A tyrosine on one helix of the target, a DUF4157 domain-containing protein, lay where all three binding loops (CDRs) of the starting nanobody converged. The complexes described here were modelled, and every binding outcome is a prediction drawn from them rather than a measurement.

Target sequence: MKIVQNKLIPPKGFIAITLFGVVFARKELNETSKNHEAIHVKQGNEMLWVFFYLWYCIEWLIRLIQYRDKMLAYYNISFEREAYINQLDDEYLIKRKLFSWIKYL

Starting nanobody: EVQLVESGGGLVQAGGSLRLFCAASGFPFKYFYMAWLRQAPGKRREWVALILNEGLASYADSVKDRFTISRDNAKNTVSLQMNSLKPEDTAIYFCARIRDTELDLWGQGTQVTVSS

With each chain numbered sequentially, that tyrosine was Y84. On the target, CDR1 covered D69, M71, L72 and Y75, CDR2 lay along R81 and I85, CDR3 reached S33 and H36, and the framework met L88. Each candidate was built on the baseline, the best design up to that point, and compared with it.

## Candidate 1: positions 31, 52 and 103

Y31E, L52D and L103I together were predicted to weaken binding. In CDR1, Y31 had hydrogen-bonded to target D69, where glutamate now set like charges together. In CDR2, D52 formed a salt bridge with target R81 but gave up leucine's nonpolar contact with Y84 and I85. I103 in CDR3 made no lasting contact. Repulsion and lost packing probably outweighed the new bridge.

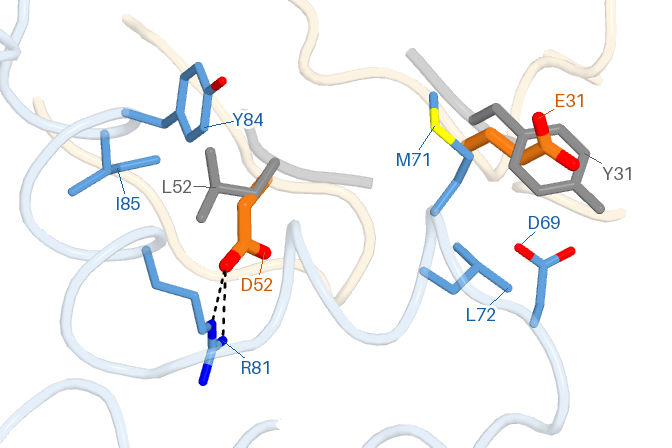
Y31E and L52D beside target D69, L72, R81 and Y84, with old side chains gray, new ones orange and target residues blue. Dashes in these pictures mark polar contacts in a single prediction; the text counts only contacts that most of the models share.

## Candidate 2: positions 54 and 100

The pair E54V and D100F was predicted to strengthen binding. Residue 54 in CDR2 moved from target Y67 to N76. In CDR3, F100 gave up aspartate's hydrogen bond to target Y84 and lay against the rings of Y75 and Y84, keeping a backbone bond to Q87. Either removing acidic groups or adding aromatic contact may have helped. Both edits entered the baseline.

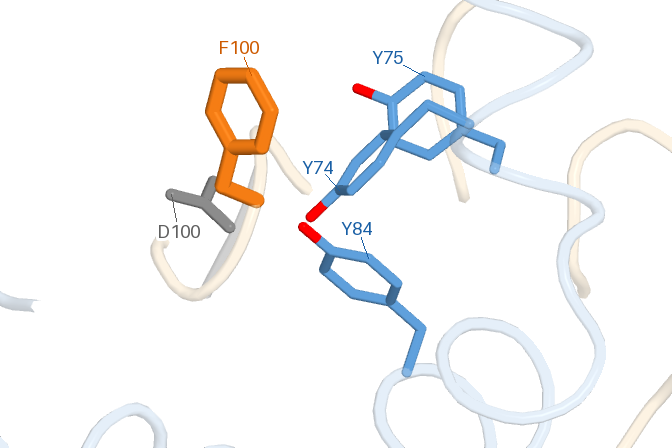
D100F with target Y74, Y75 and Y84.

## Candidate 3: positions 53, 58 and 101

N53L, S58R and T101I were predicted to weaken binding greatly. In CDR2, L53 reached target Y75, while R58 traded serine's hydrogen bond to the target's I85 backbone for bonds to N86 and D89, close to positively charged K95. In CDR3, I101 touched more of the target but lacked threonine's hydroxyl for bonding to S33. The added contacts may not have repaid the loss of these small hydroxyl groups.

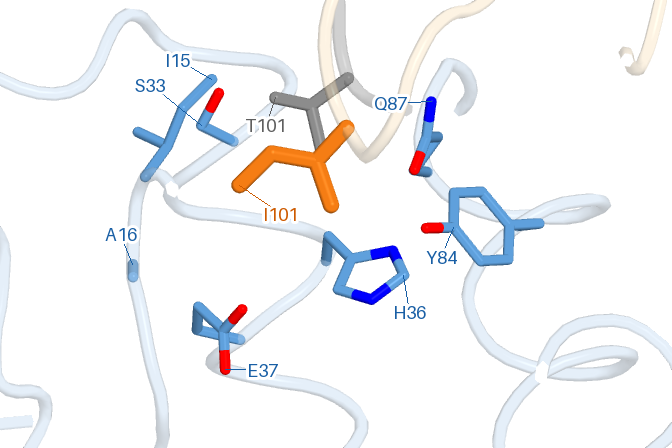
T101I with target I15, S33, H36 and Y84.

## Candidate 4: positions 56 and 100

With L56F and F100M, predicted binding was essentially unchanged. F56 in CDR2 kept contact with target R81 and added Y104. Flexible M100 retained target Y75 and Y84 and extended to F14 and Y74. The wider coverage brought no evident advantage, and the baseline stood.

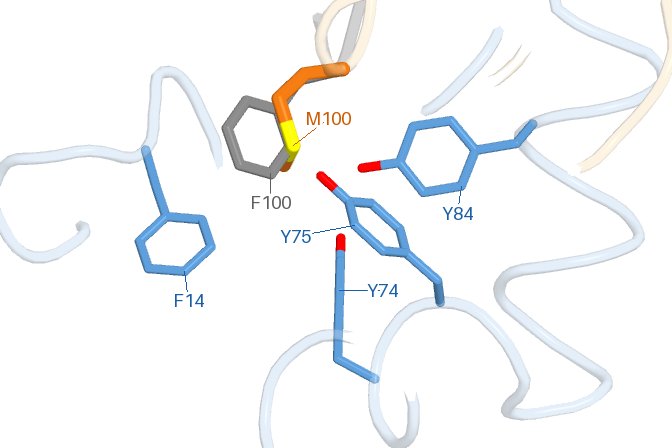
F100M with target F14, Y74, Y75 and Y84.

## Candidate 5: positions 56, 58 and 101

A large weakening of binding was predicted for L56W, S58M and T101Q. W56 added contact with target Y104, but M58 could not hydrogen-bond to I85, and the longer Q101 directed its side chain to the target's A16 backbone instead of S33. Framework residues W47 and L50 also lost interactions with target L88, suggesting that the larger side chains had shifted the fit.

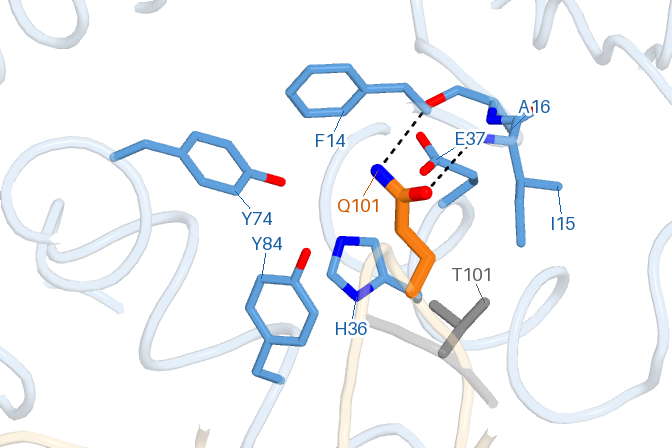
T101Q with target A16, H36 and Y84.

## Candidate 6: positions 33, 52 and 58

Combining Y33E, L52F and S58Y was predicted to weaken binding. Y33 in CDR1 had rested against target Y75 and Y84, whereas E33 only grazed the surface. F52 exchanged target R81 for Y75 and N76, and Y58 lost the hydrogen bond to I85. Placing a charge beside the aromatic patch was one plausible cost.

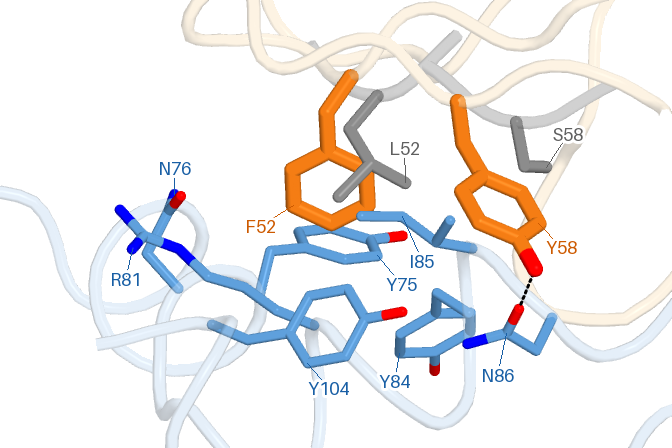
L52F and S58Y with target Y75, N76, Y84 and I85.

## Candidate 7: positions 35 and 56

A35N with L56Q was predicted to weaken binding sharply. Residue 35 in CDR1 merely brushed target L88 in either form, and polar Q56 lost leucine's contact with R81. Binder W47 lost its hydrogen bond to L88 and F100 left Y84, although E102 gained a salt bridge to target K27. These scattered changes suggested a disturbed fit without revealing which edit caused it.

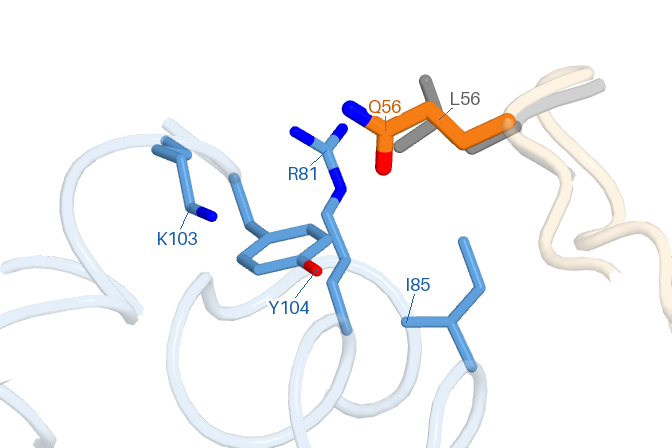
L56Q with target R81, I85, K103 and Y104.

## Candidate 8: positions 33 and 52

Weaker binding was predicted for Y33W with L52Q. W33 kept target Y75 and Y84 and added I85. Q52 withdrew from leucine's place against target R81, Y84 and I85 and hydrogen-bonded to N76. Either the bulkier ring or the lost nonpolar contact could have been responsible.

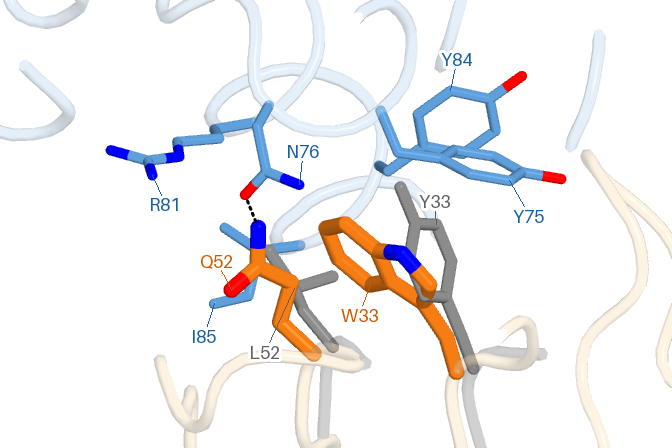
Y33W and L52Q with target Y75, N76, Y84 and I85.

## Candidate 9: positions 52 and 98

L52Q and I98L were predicted to strengthen binding. Q52 again bonded to target N76, and binder Y33 picked up contact with I85. Residue 98 in CDR3 only skimmed the target before and after, so its contacts explained little. Since candidate 8 shared L52Q, the contrast pointed to a cost from W33, a benefit from L98, or both. L52Q and I98L joined the baseline.

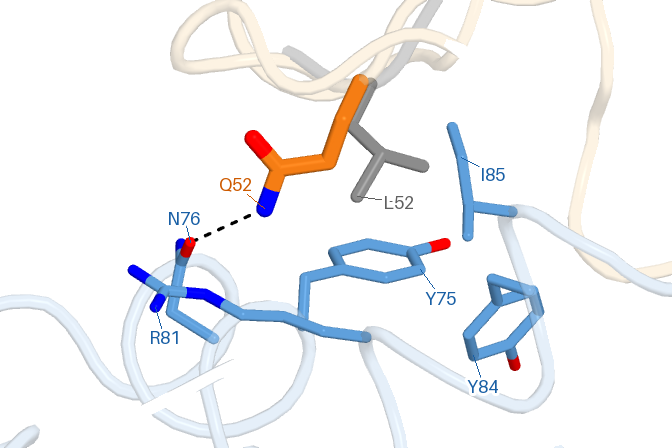
L52Q with target N76, R81, Y84 and I85.

## Candidate 10: positions 33, 54 and 100

Y33I, V54E and F100G left predicted binding about level. I33 held only target Y84, E54 returned to Y67, and G100 kept just the backbone bond to Q87. Binder N53 and T101 gained contact with target Y75 and Q87, respectively, perhaps compensating. The baseline stayed, but its rings at 33 and 100 appeared dispensable.

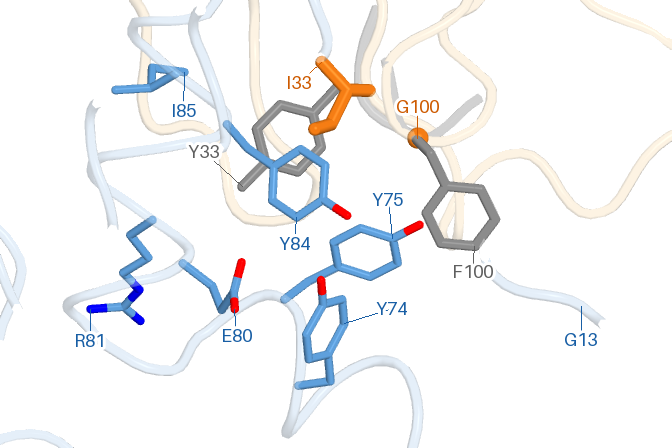
Y33I and F100G with target Y74, Y75, Y84 and I85.

## Candidate 11: positions 33 and 52

For Y33P with Q52L, the prediction was little change in binding. Compact P33 retained only target Y75, while L52 swapped the bond to N76 for contact with R81, Y84 and I85. Binder F100 shifted toward target F14 and Y74, leaving Y84 and Q87. Gains and losses seemed to cancel, and neither edit was kept.

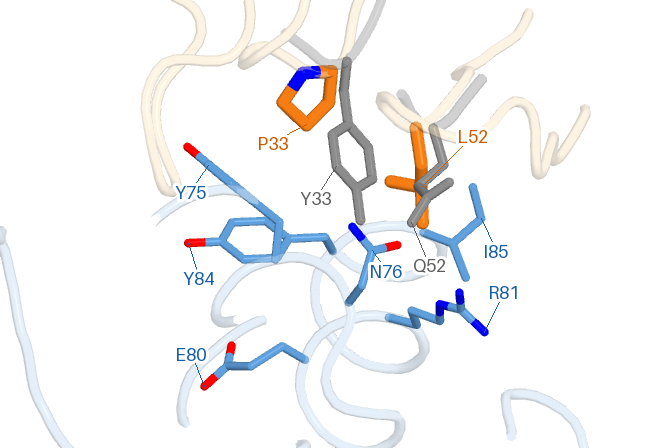
Q52L and Y33P with target Y75, R81, Y84 and I85.

## Candidate 12: positions 32 and 52

F32Y alongside Q52L was predicted to weaken binding. Neither ring at CDR1 position 32 made sustained contact with the target. L52 dropped the bond to target N76 and reached R81 and I85 but not Y84, while binder Y33 traded I85 for a hydrogen bond to the Y75 backbone. The added hydroxyl might have disturbed the loop, but the contacts gave no clear explanation.

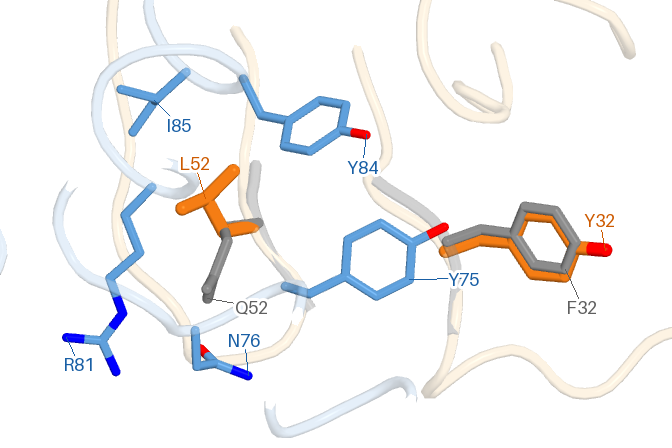
Q52L and F32Y with target Y75, N76, R81 and I85.

## Candidate 13: positions 33, 52 and 100

Y33P, Q52L and F100N were together predicted to strengthen binding. N100 left the target's tyrosines for I15. P33 lay against target Y75 and Y84, L52 covered R81, Y84 and I85, and binder F32 and L98 now reached M71 and Y75, and Y84, respectively. Only F100N separated this design from candidate 11, so it supplied the gain in this setting, possibly by making room for its neighbours. All three edits passed into the baseline.

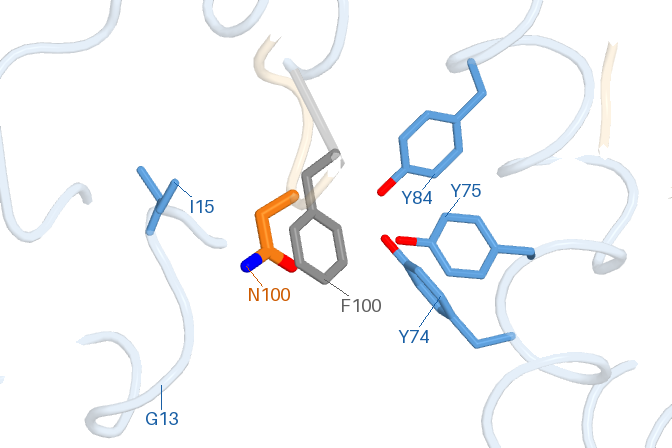
F100N with target I15, Y75 and Y84.

## Candidate 14: positions 31, 58 and 103

The edits Y31I, S58N and L103G were predicted to weaken binding. I31 kept target M71 and L72 and added Y75, but could not hydrogen-bond to D69. G103 lost leucine's contact with target L88. Because N58 preserved serine's interactions with I85, the other edits were the likelier causes.

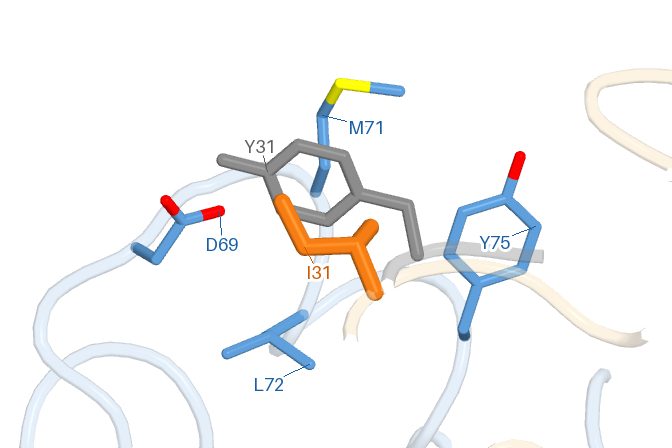
Y31I with target D69, M71, L72 and Y75.

## Candidate 15: positions 31, 56 and 102

Y31H, L56I and E102Y were predicted to weaken binding substantially. H31 preserved the hydrogen bond to target D69, and I56 made firmer contact with R81 and Y104. In CDR3, Y102 kept target I15 and reached N30 but forfeited glutamate's salt bridge to K27. That loss probably mattered, as may the departure of binder P33 and L98 from target Y84.

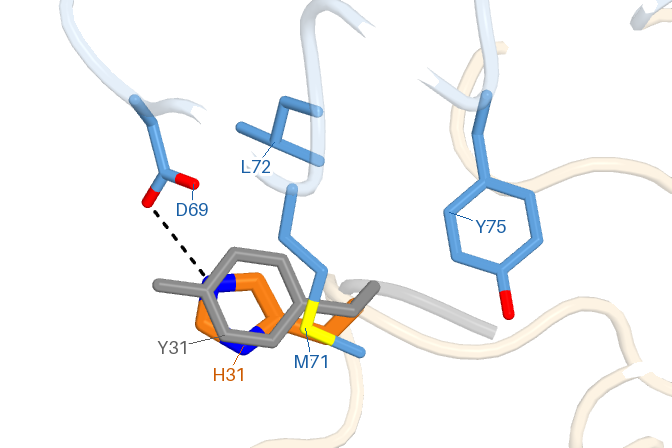
Y31H with target D69, M71 and L72.

## Candidate 16: positions 102 and 103

Much weaker binding was predicted for E102F with L103I. F102 touched target I15 and N30 but could not pair with K27, and I103 lost contact with L88. Binder F32 and P33 also drew away from target Y75. The result again suggested that a ring was a poor substitute for the charge at 102, though I103 may have contributed.

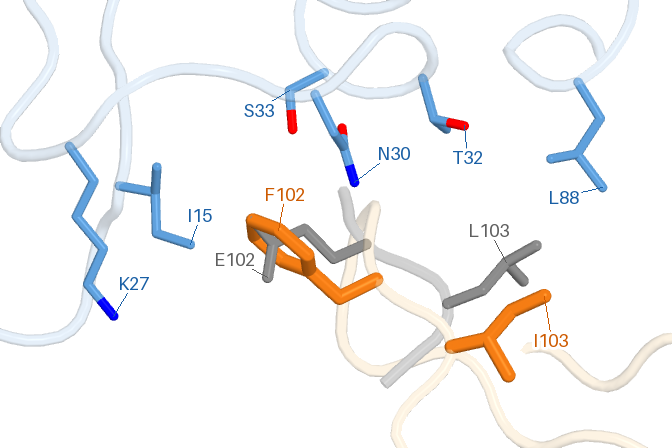
E102F and L103I with target I15, K27, N30 and L88.

## What the target asked of a binder

Candidate 13 was the best design overall, differing from the start by Y33P, E54V, I98L and D100N. Its modelled interface was confident, and it was predicted to bind far more strongly than the starting nanobody.

Final nanobody: EVQLVESGGGLVQAGGSLRLFCAASGFPFKYFPMAWLRQAPGKRREWVALILNVGLASYADSVKDRFTISRDNAKNTVSLQMNSLKPEDTAIYFCARLRNTELDLWGQGTQVTVSS

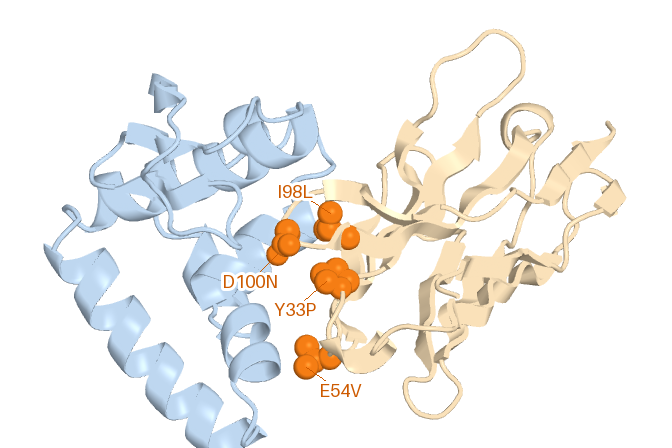
The final complex, with the target pale blue, the binder pale orange and side chains that differ from the start as orange spheres.

The predictions favored close nonpolar cover over target Y75, Y84 and I85, shared among binder F32, P33, L52 and L98. Position 52 also accepted glutamine, and with P33 and L52 in place, position 100 did better with asparagine than phenylalanine. Nearby, binder W47, L50 and L103 enclosed target L88.

Around this core, the predictions favored specific polar partners on the binder: tyrosine at 31 for target D69, serine at 58 for the I85 backbone, threonine at 101 for S33, and glutamate at 102 for K27. Every candidate that replaced one of these fared worse, although each carried other edits too. With the same caution, the changes to avoid were acidic residues at 31, 33 or 52, larger side chains at 58 or 101, aromatic rings at 102, and the loss of leucine at 103.